# Mutations in an antibody Fv against ribosomal protein L7AE

The target was the large-subunit ribosomal protein L7AE from Bacillota.

Target sequence: MLDGLKRRNRVVGIKETRKAAEENRLECLIVASDADLRVVGQLKQYCEEKGIPIHMADSMKQLGKAAGIDVGASVVGVLAEQKGN

Starting Fv, with heavy (H:) and light (L:) chains each numbered sequentially: VH: EVQLVQSGAEVKKPGESLKISCKGSGYDFDYSFIGWVRQMPGKGLEWMGMIDPGWSYIFYSEKFKVQVTISADKSISTAYLQWSSLKASDTAMYYCARRDMESQDLRIYWGQGTLVTVSS VL: DIVMTQTPLSLSVTPGQPASISCRSSQSLLRSNGKTKLHWYLQKPGQSPQLLIYEVSKRASGVPDRFSGSGSGTDFTLKISRVEAEDVGVYYCMQEGPDWDTFGQGTKVEIK

All structures and binding effects described here were predicted by computation, and none was measured.

## H:E102N

H:E102N, in CDR-H3, gave a predicted loss against the starting design. H:Glu102 had hydrogen-bonded to the backbone of target Lys15. Asparagine is shorter and uncharged and may have been unable to take its place, although the variant could not be positioned reliably on the target.

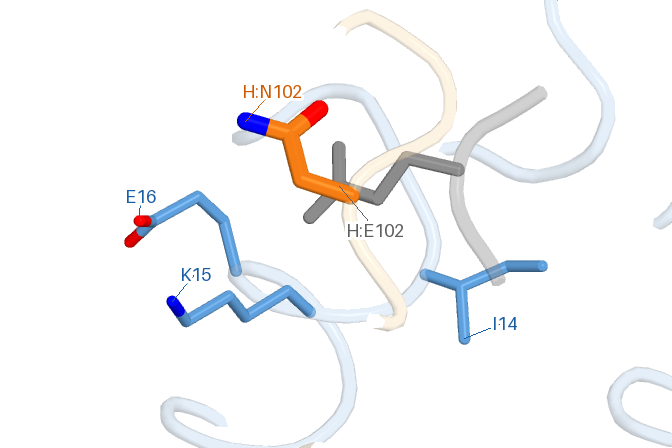
H:E102N, with the old side chain in gray, the new one in orange, and target Ile14, Lys15 and Glu16 in blue. Here and below, any dashes link polar atoms that lie close in one sampled model; only those that persist from model to model count as bonds in the text.

## H:Y31D

A predicted loss followed H:Y31D in CDR-H1. H:Tyr31 had rested against the target's helical residues Lys15 and Arg18, whereas the variant's binding mode was uncertain. Despite their positive charges, these long side chains apparently suited an aromatic ring here better than a short acid.

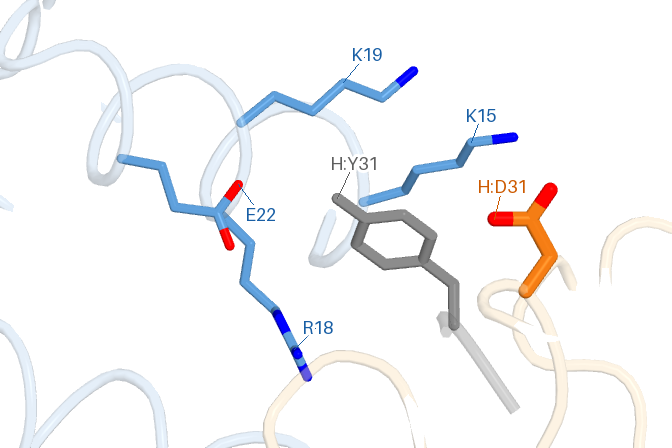
H:Y31D near target Lys15, Arg18, Lys19 and Glu22, with the variant superimposed on the earlier pose.

## L:P98Q

The CDR-L3 mutation L:P98Q produced a predicted gain, and this variant became the running best. L:Pro98 had only grazed target Asp36, Leu37 and Arg38. Glutamine hydrogen-bonded to the backbone of target loop residues Asp34 and Ala35, and its own backbone bonded to that of Leu37. The benefit plausibly came from hydrogen-bond donors, which proline lacks in both side chain and backbone.

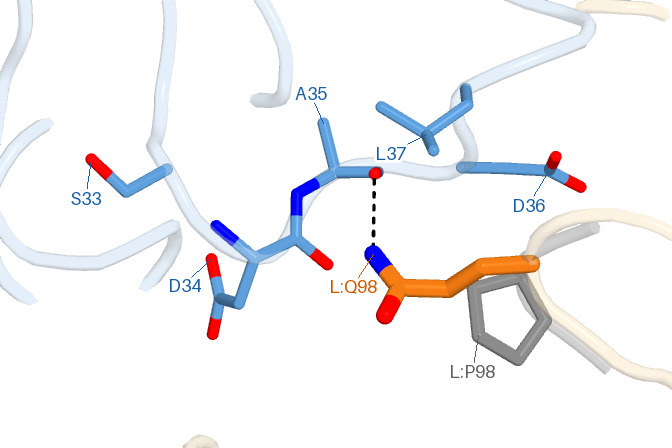
L:P98Q beside target Ser33, Asp34, Ala35, Asp36 and Leu37.

## H:E102S

Adding H:E102S brought a predicted loss. In the running best, H:Glu102 lay against target Gly13 and Ile14 and hydrogen-bonded to the backbone of Ile14 and Lys15. The serine variant yielded no dependable model of the complex, but its small hydroxyl side chain probably lacked the reach or charge for this site.

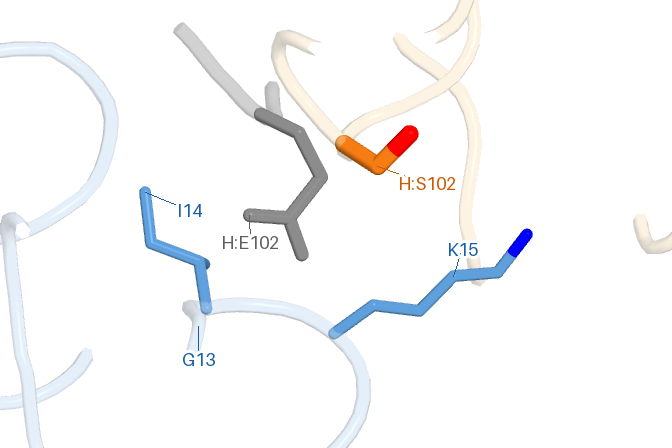
H:E102S beside target Gly13, Ile14 and Lys15.

## H:E102N with L:P98Q present

Repeated on the new background, H:E102N again caused a predicted loss. Glutamate's backbone bonds to target Ile14 and Lys15 gave way to an uncertain pose. Together with the serine result, this suggested that polarity alone could not replace a long acidic side chain.

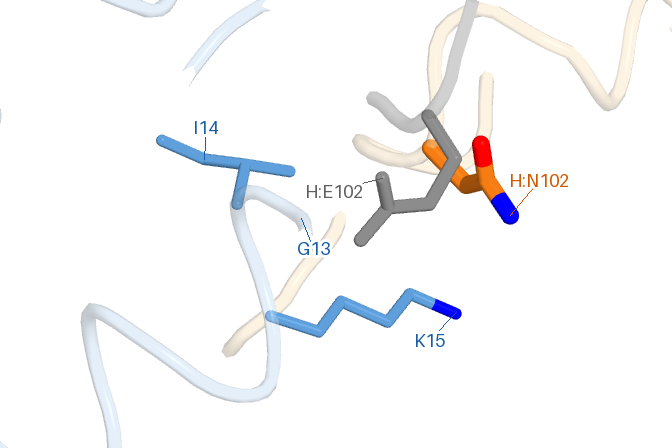
H:E102N beside target Gly13, Ile14 and Lys15.

## H:Y57K

In CDR-H2, H:Y57K yielded a predicted gain and was carried forward. Lysine leaned on target Gln42 as tyrosine had, while H:Tyr31 lost a contact with target Lys19. The ring appeared dispensable, but these contacts did not explain the improvement.

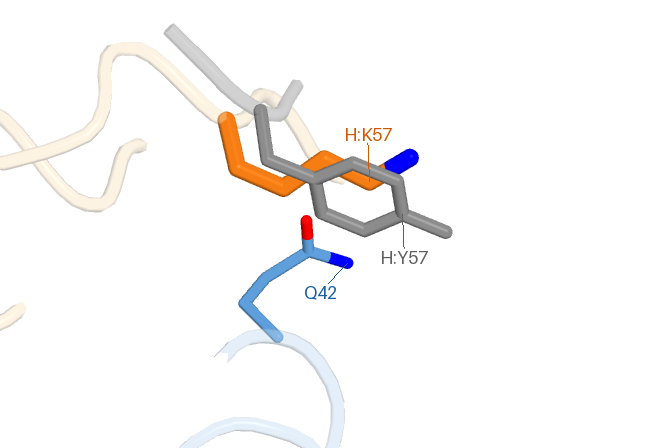
H:Y57K beside target Gln42.

## H:R99Q

Predicted binding was essentially unchanged by H:R99Q in CDR-H3, so arginine stayed. H:Arg99 had sat near the similarly charged target Arg38, which the neutral glutamine only brushed. Elsewhere, H:Tyr31 gained a hydrogen bond to target Glu22, and H:Phe33 lost contact with Arg38. Any relief of repulsion may have been offset by poorer packing.

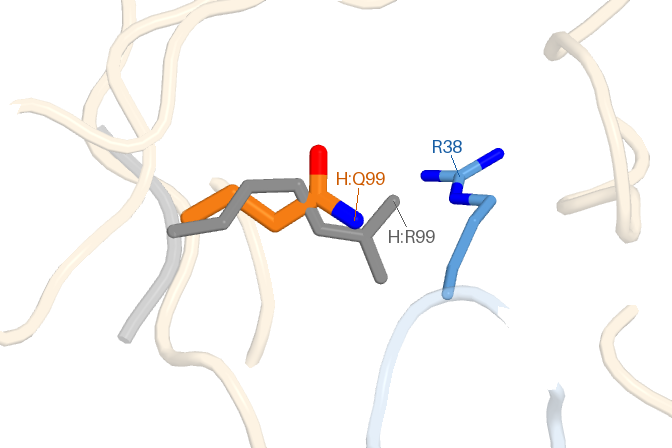
H:R99Q near target Arg38, with the earlier binder superimposed on the new pose.

## L:R31Q

A large predicted gain came from L:R31Q in CDR-L1, which joined the running best. L:Arg31 had made no consistent target contact, whereas glutamine settled against target Leu37.

The effects spread across both chains. H:Phe59 met target Gln42, H:Arg99 formed a salt bridge with target Asp36, and L:Asn33 hydrogen-bonded to the backbone of target Ala35, although H:Glu102 lost its bond to the backbone of target Lys15. The smaller, neutral side chain may have let the Fv seat more closely around this target loop.

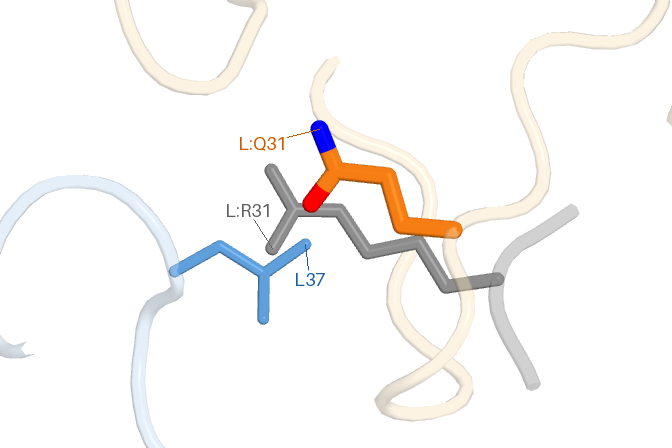
L:R31Q near target Leu37, with the earlier binder superimposed on the new pose.

## L:D101K

Reversing a CDR-L3 charge with L:D101K led to a large predicted loss. L:Asp101 had formed a salt bridge with target Arg38, and no reliable pose emerged with lysine. The likely cause was the replacement of an attraction by a repulsion.

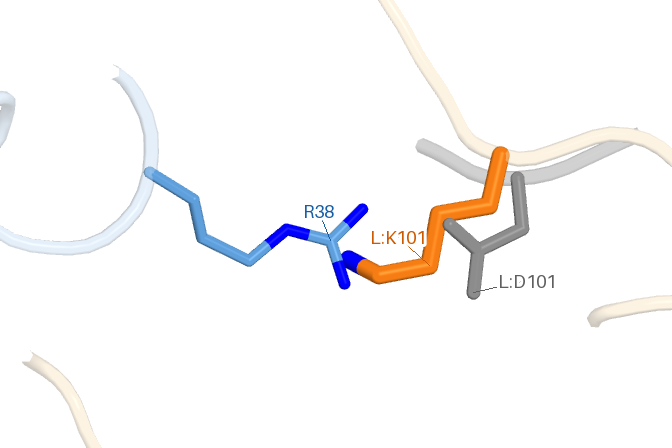
L:D101K near target Arg38, with the variant superimposed on the earlier pose.

## H:G54A

H:G54A, in CDR-H2, resulted in a predicted loss. Both glycine and alanine made only marginal contact with target Arg18 and Glu22, but H:Met101 no longer lay against Arg18. The added methyl group may have disturbed a loop shape that suited glycine, though the direct contacts gave no clear explanation.

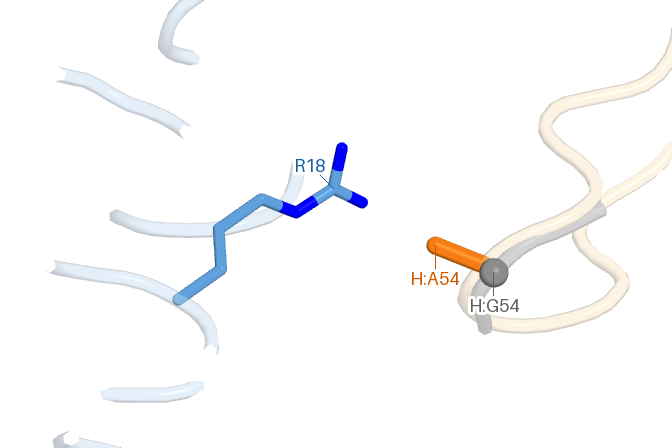
H:G54A beside target Arg18.

## L:D99K

The CDR-L3 charge reversal L:D99K left predicted binding about level and was not kept. Either residue only skimmed target Arg38, which suggested a peripheral position. The salt bridge between L:Glu96 and Arg38 disappeared without evident cost.

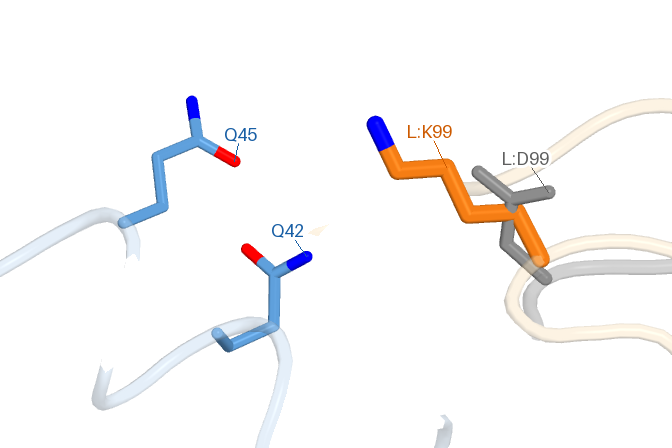
L:D99K with target Gln42 and Gln45.

## L:E96R

With L:E96R, also in CDR-L3, there was a large predicted loss. L:Glu96 had lain against target Arg38 and formed a salt bridge with it, despite the nearby negative charge of target Asp36. Arginine found no lasting partner, and the pose shifted.

L:Gln31, L:Asn33 and H:Glu102 lost their respective contacts with target Leu37, Asp34 and Lys15. New contacts from H:Tyr31, H:Phe33 and H:Phe59 did not compensate. Repulsion from Arg38, added bulk, or both may have displaced the Fv.

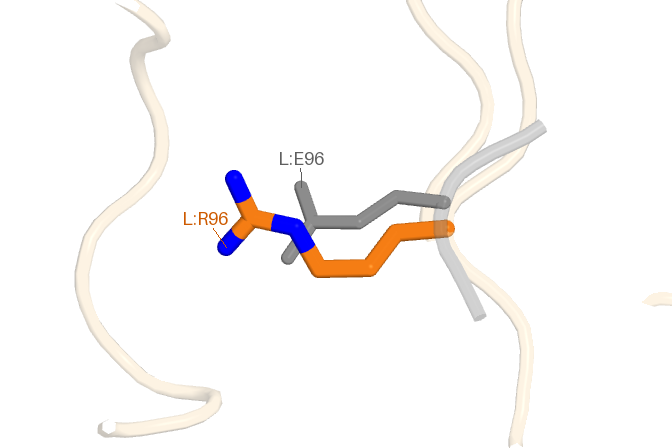
L:E96R, with the earlier binder superimposed on the new pose and no target residue near enough to draw.

## H:F33P

The CDR-H1 variant H:F33P showed a predicted loss. H:Phe33 had rested on target Arg38, whereas proline made no persistent contact. H:Met101 exchanged target Arg18 for Arg38 and Val39, H:Lys57 left target Gln42, and H:Asp28 gained packing against target Lys15. Either the missing ring or proline's backbone constraint could have been responsible.

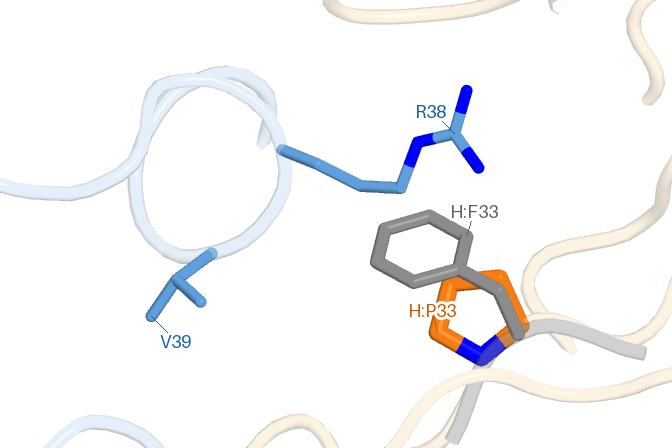
H:F33P beside target Arg38 and Val39.

## H:Q104N

No appreciable predicted change accompanied H:Q104N in CDR-H3, and glutamine was retained. Its glancing contact with target Gly72 vanished with the shorter asparagine, so that contact probably contributed little.

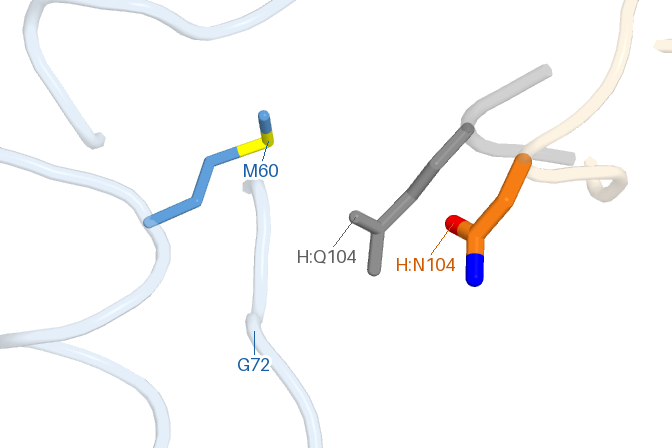
H:Q104N with target Met60 and Gly72.

## L:E96Y

L:E96Y incurred a large predicted loss. Tyrosine still lay against target Arg38 but could not form glutamate's salt bridge, and L:Gln31, L:Asn33 and L:Gln98 all lost their packing with target Leu37. Because the same bridge had disappeared harmlessly in L:D99K, its absence was probably not the whole cause. Both bulky replacements for L:Glu96 disturbed contacts with Leu37, which pointed to fit as well as charge.

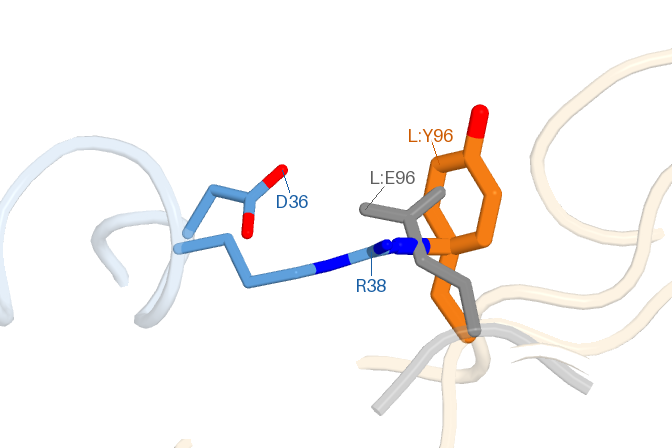
L:E96Y beside target Asp36 and Arg38.

## L:N33H

The outcome of L:N33H, in CDR-L1, was a predicted loss. L:Asn33 had touched target Asp34 and Leu37 and hydrogen-bonded to the backbone of Ala35, while histidine kept only the Asp34 contact. L:Gln31, L:Glu96 and H:Phe59 also lost packing, although H:Glu102 regained contacts with target Gly13 and Ile14. The compact amide seemed to fit this loop better than an imidazole ring.

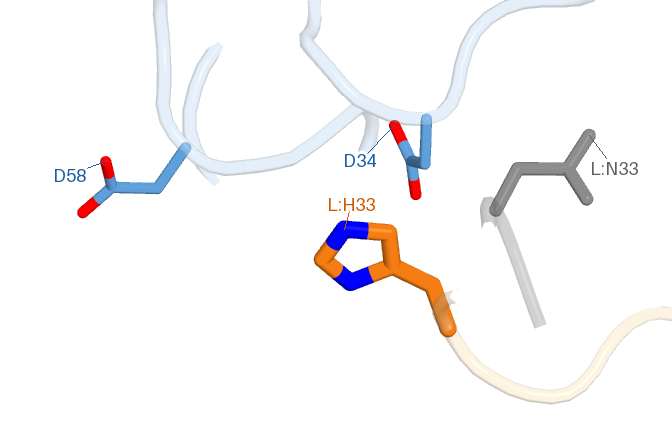
L:N33H with target Asp34 and Asp58, and the earlier binder superimposed on the new pose.

## L:P98Q, H:Y57K and L:R31Q together

The best design overall carried L:P98Q, H:Y57K and L:R31Q. It showed a large predicted gain over the start, and its interface was modelled with moderate confidence.

Final sequence: VH: EVQLVQSGAEVKKPGESLKISCKGSGYDFDYSFIGWVRQMPGKGLEWMGMIDPGWSKIFYSEKFKVQVTISADKSISTAYLQWSSLKASDTAMYYCARRDMESQDLRIYWGQGTLVTVSS VL: DIVMTQTPLSLSVTPGQPASISCRSSQSLLQSNGKTKLHWYLQKPGQSPQLLIYEVSKRASGVPDRFSGSGSGTDFTLKISRVEAEDVGVYYCMQEGQDWDTFGQGTKVEIK

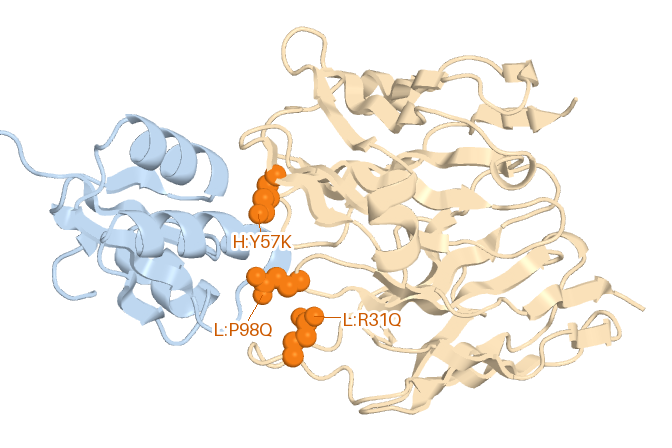
The final complex, with the target in pale blue, the binder in pale orange and the mutated side chains as orange spheres.

## What the predictions favored

The predictions favored a binder that surrounded target Arg38 with acidic side chains at L:Glu96 and L:Asp101, packing from H:Phe33 and H:Met50, and hydrogen bonds from the CDR-L3 backbone. Along target Asp34 to Leu37, they preferred the neutral amides L:Gln31, L:Asn33 and L:Gln98. H:Arg99 and L:Lys37 paired with target Asp36, although the value of those bridges was not tested directly.

Around target Lys15 and Arg18, the preferred residues were aromatic H:Tyr31, long acidic H:Glu102 and minimal H:Gly54. The salt bridges from H:Asp28 and H:Asp52 and the broad contacts of H:Trp55 were present in both the starting and final models, but these residues were never varied. Beside target Gln42, H:Lys57 was favored over tyrosine.

The predictions weighed most heavily against a positive charge in place of L:Asp101 and against bulky or basic replacements for L:Glu96. They also disfavored removing the rings of H:Tyr31 or H:Phe33, putting short neutral residues in place of H:Glu102, and enlarging H:Gly54 or L:Asn33.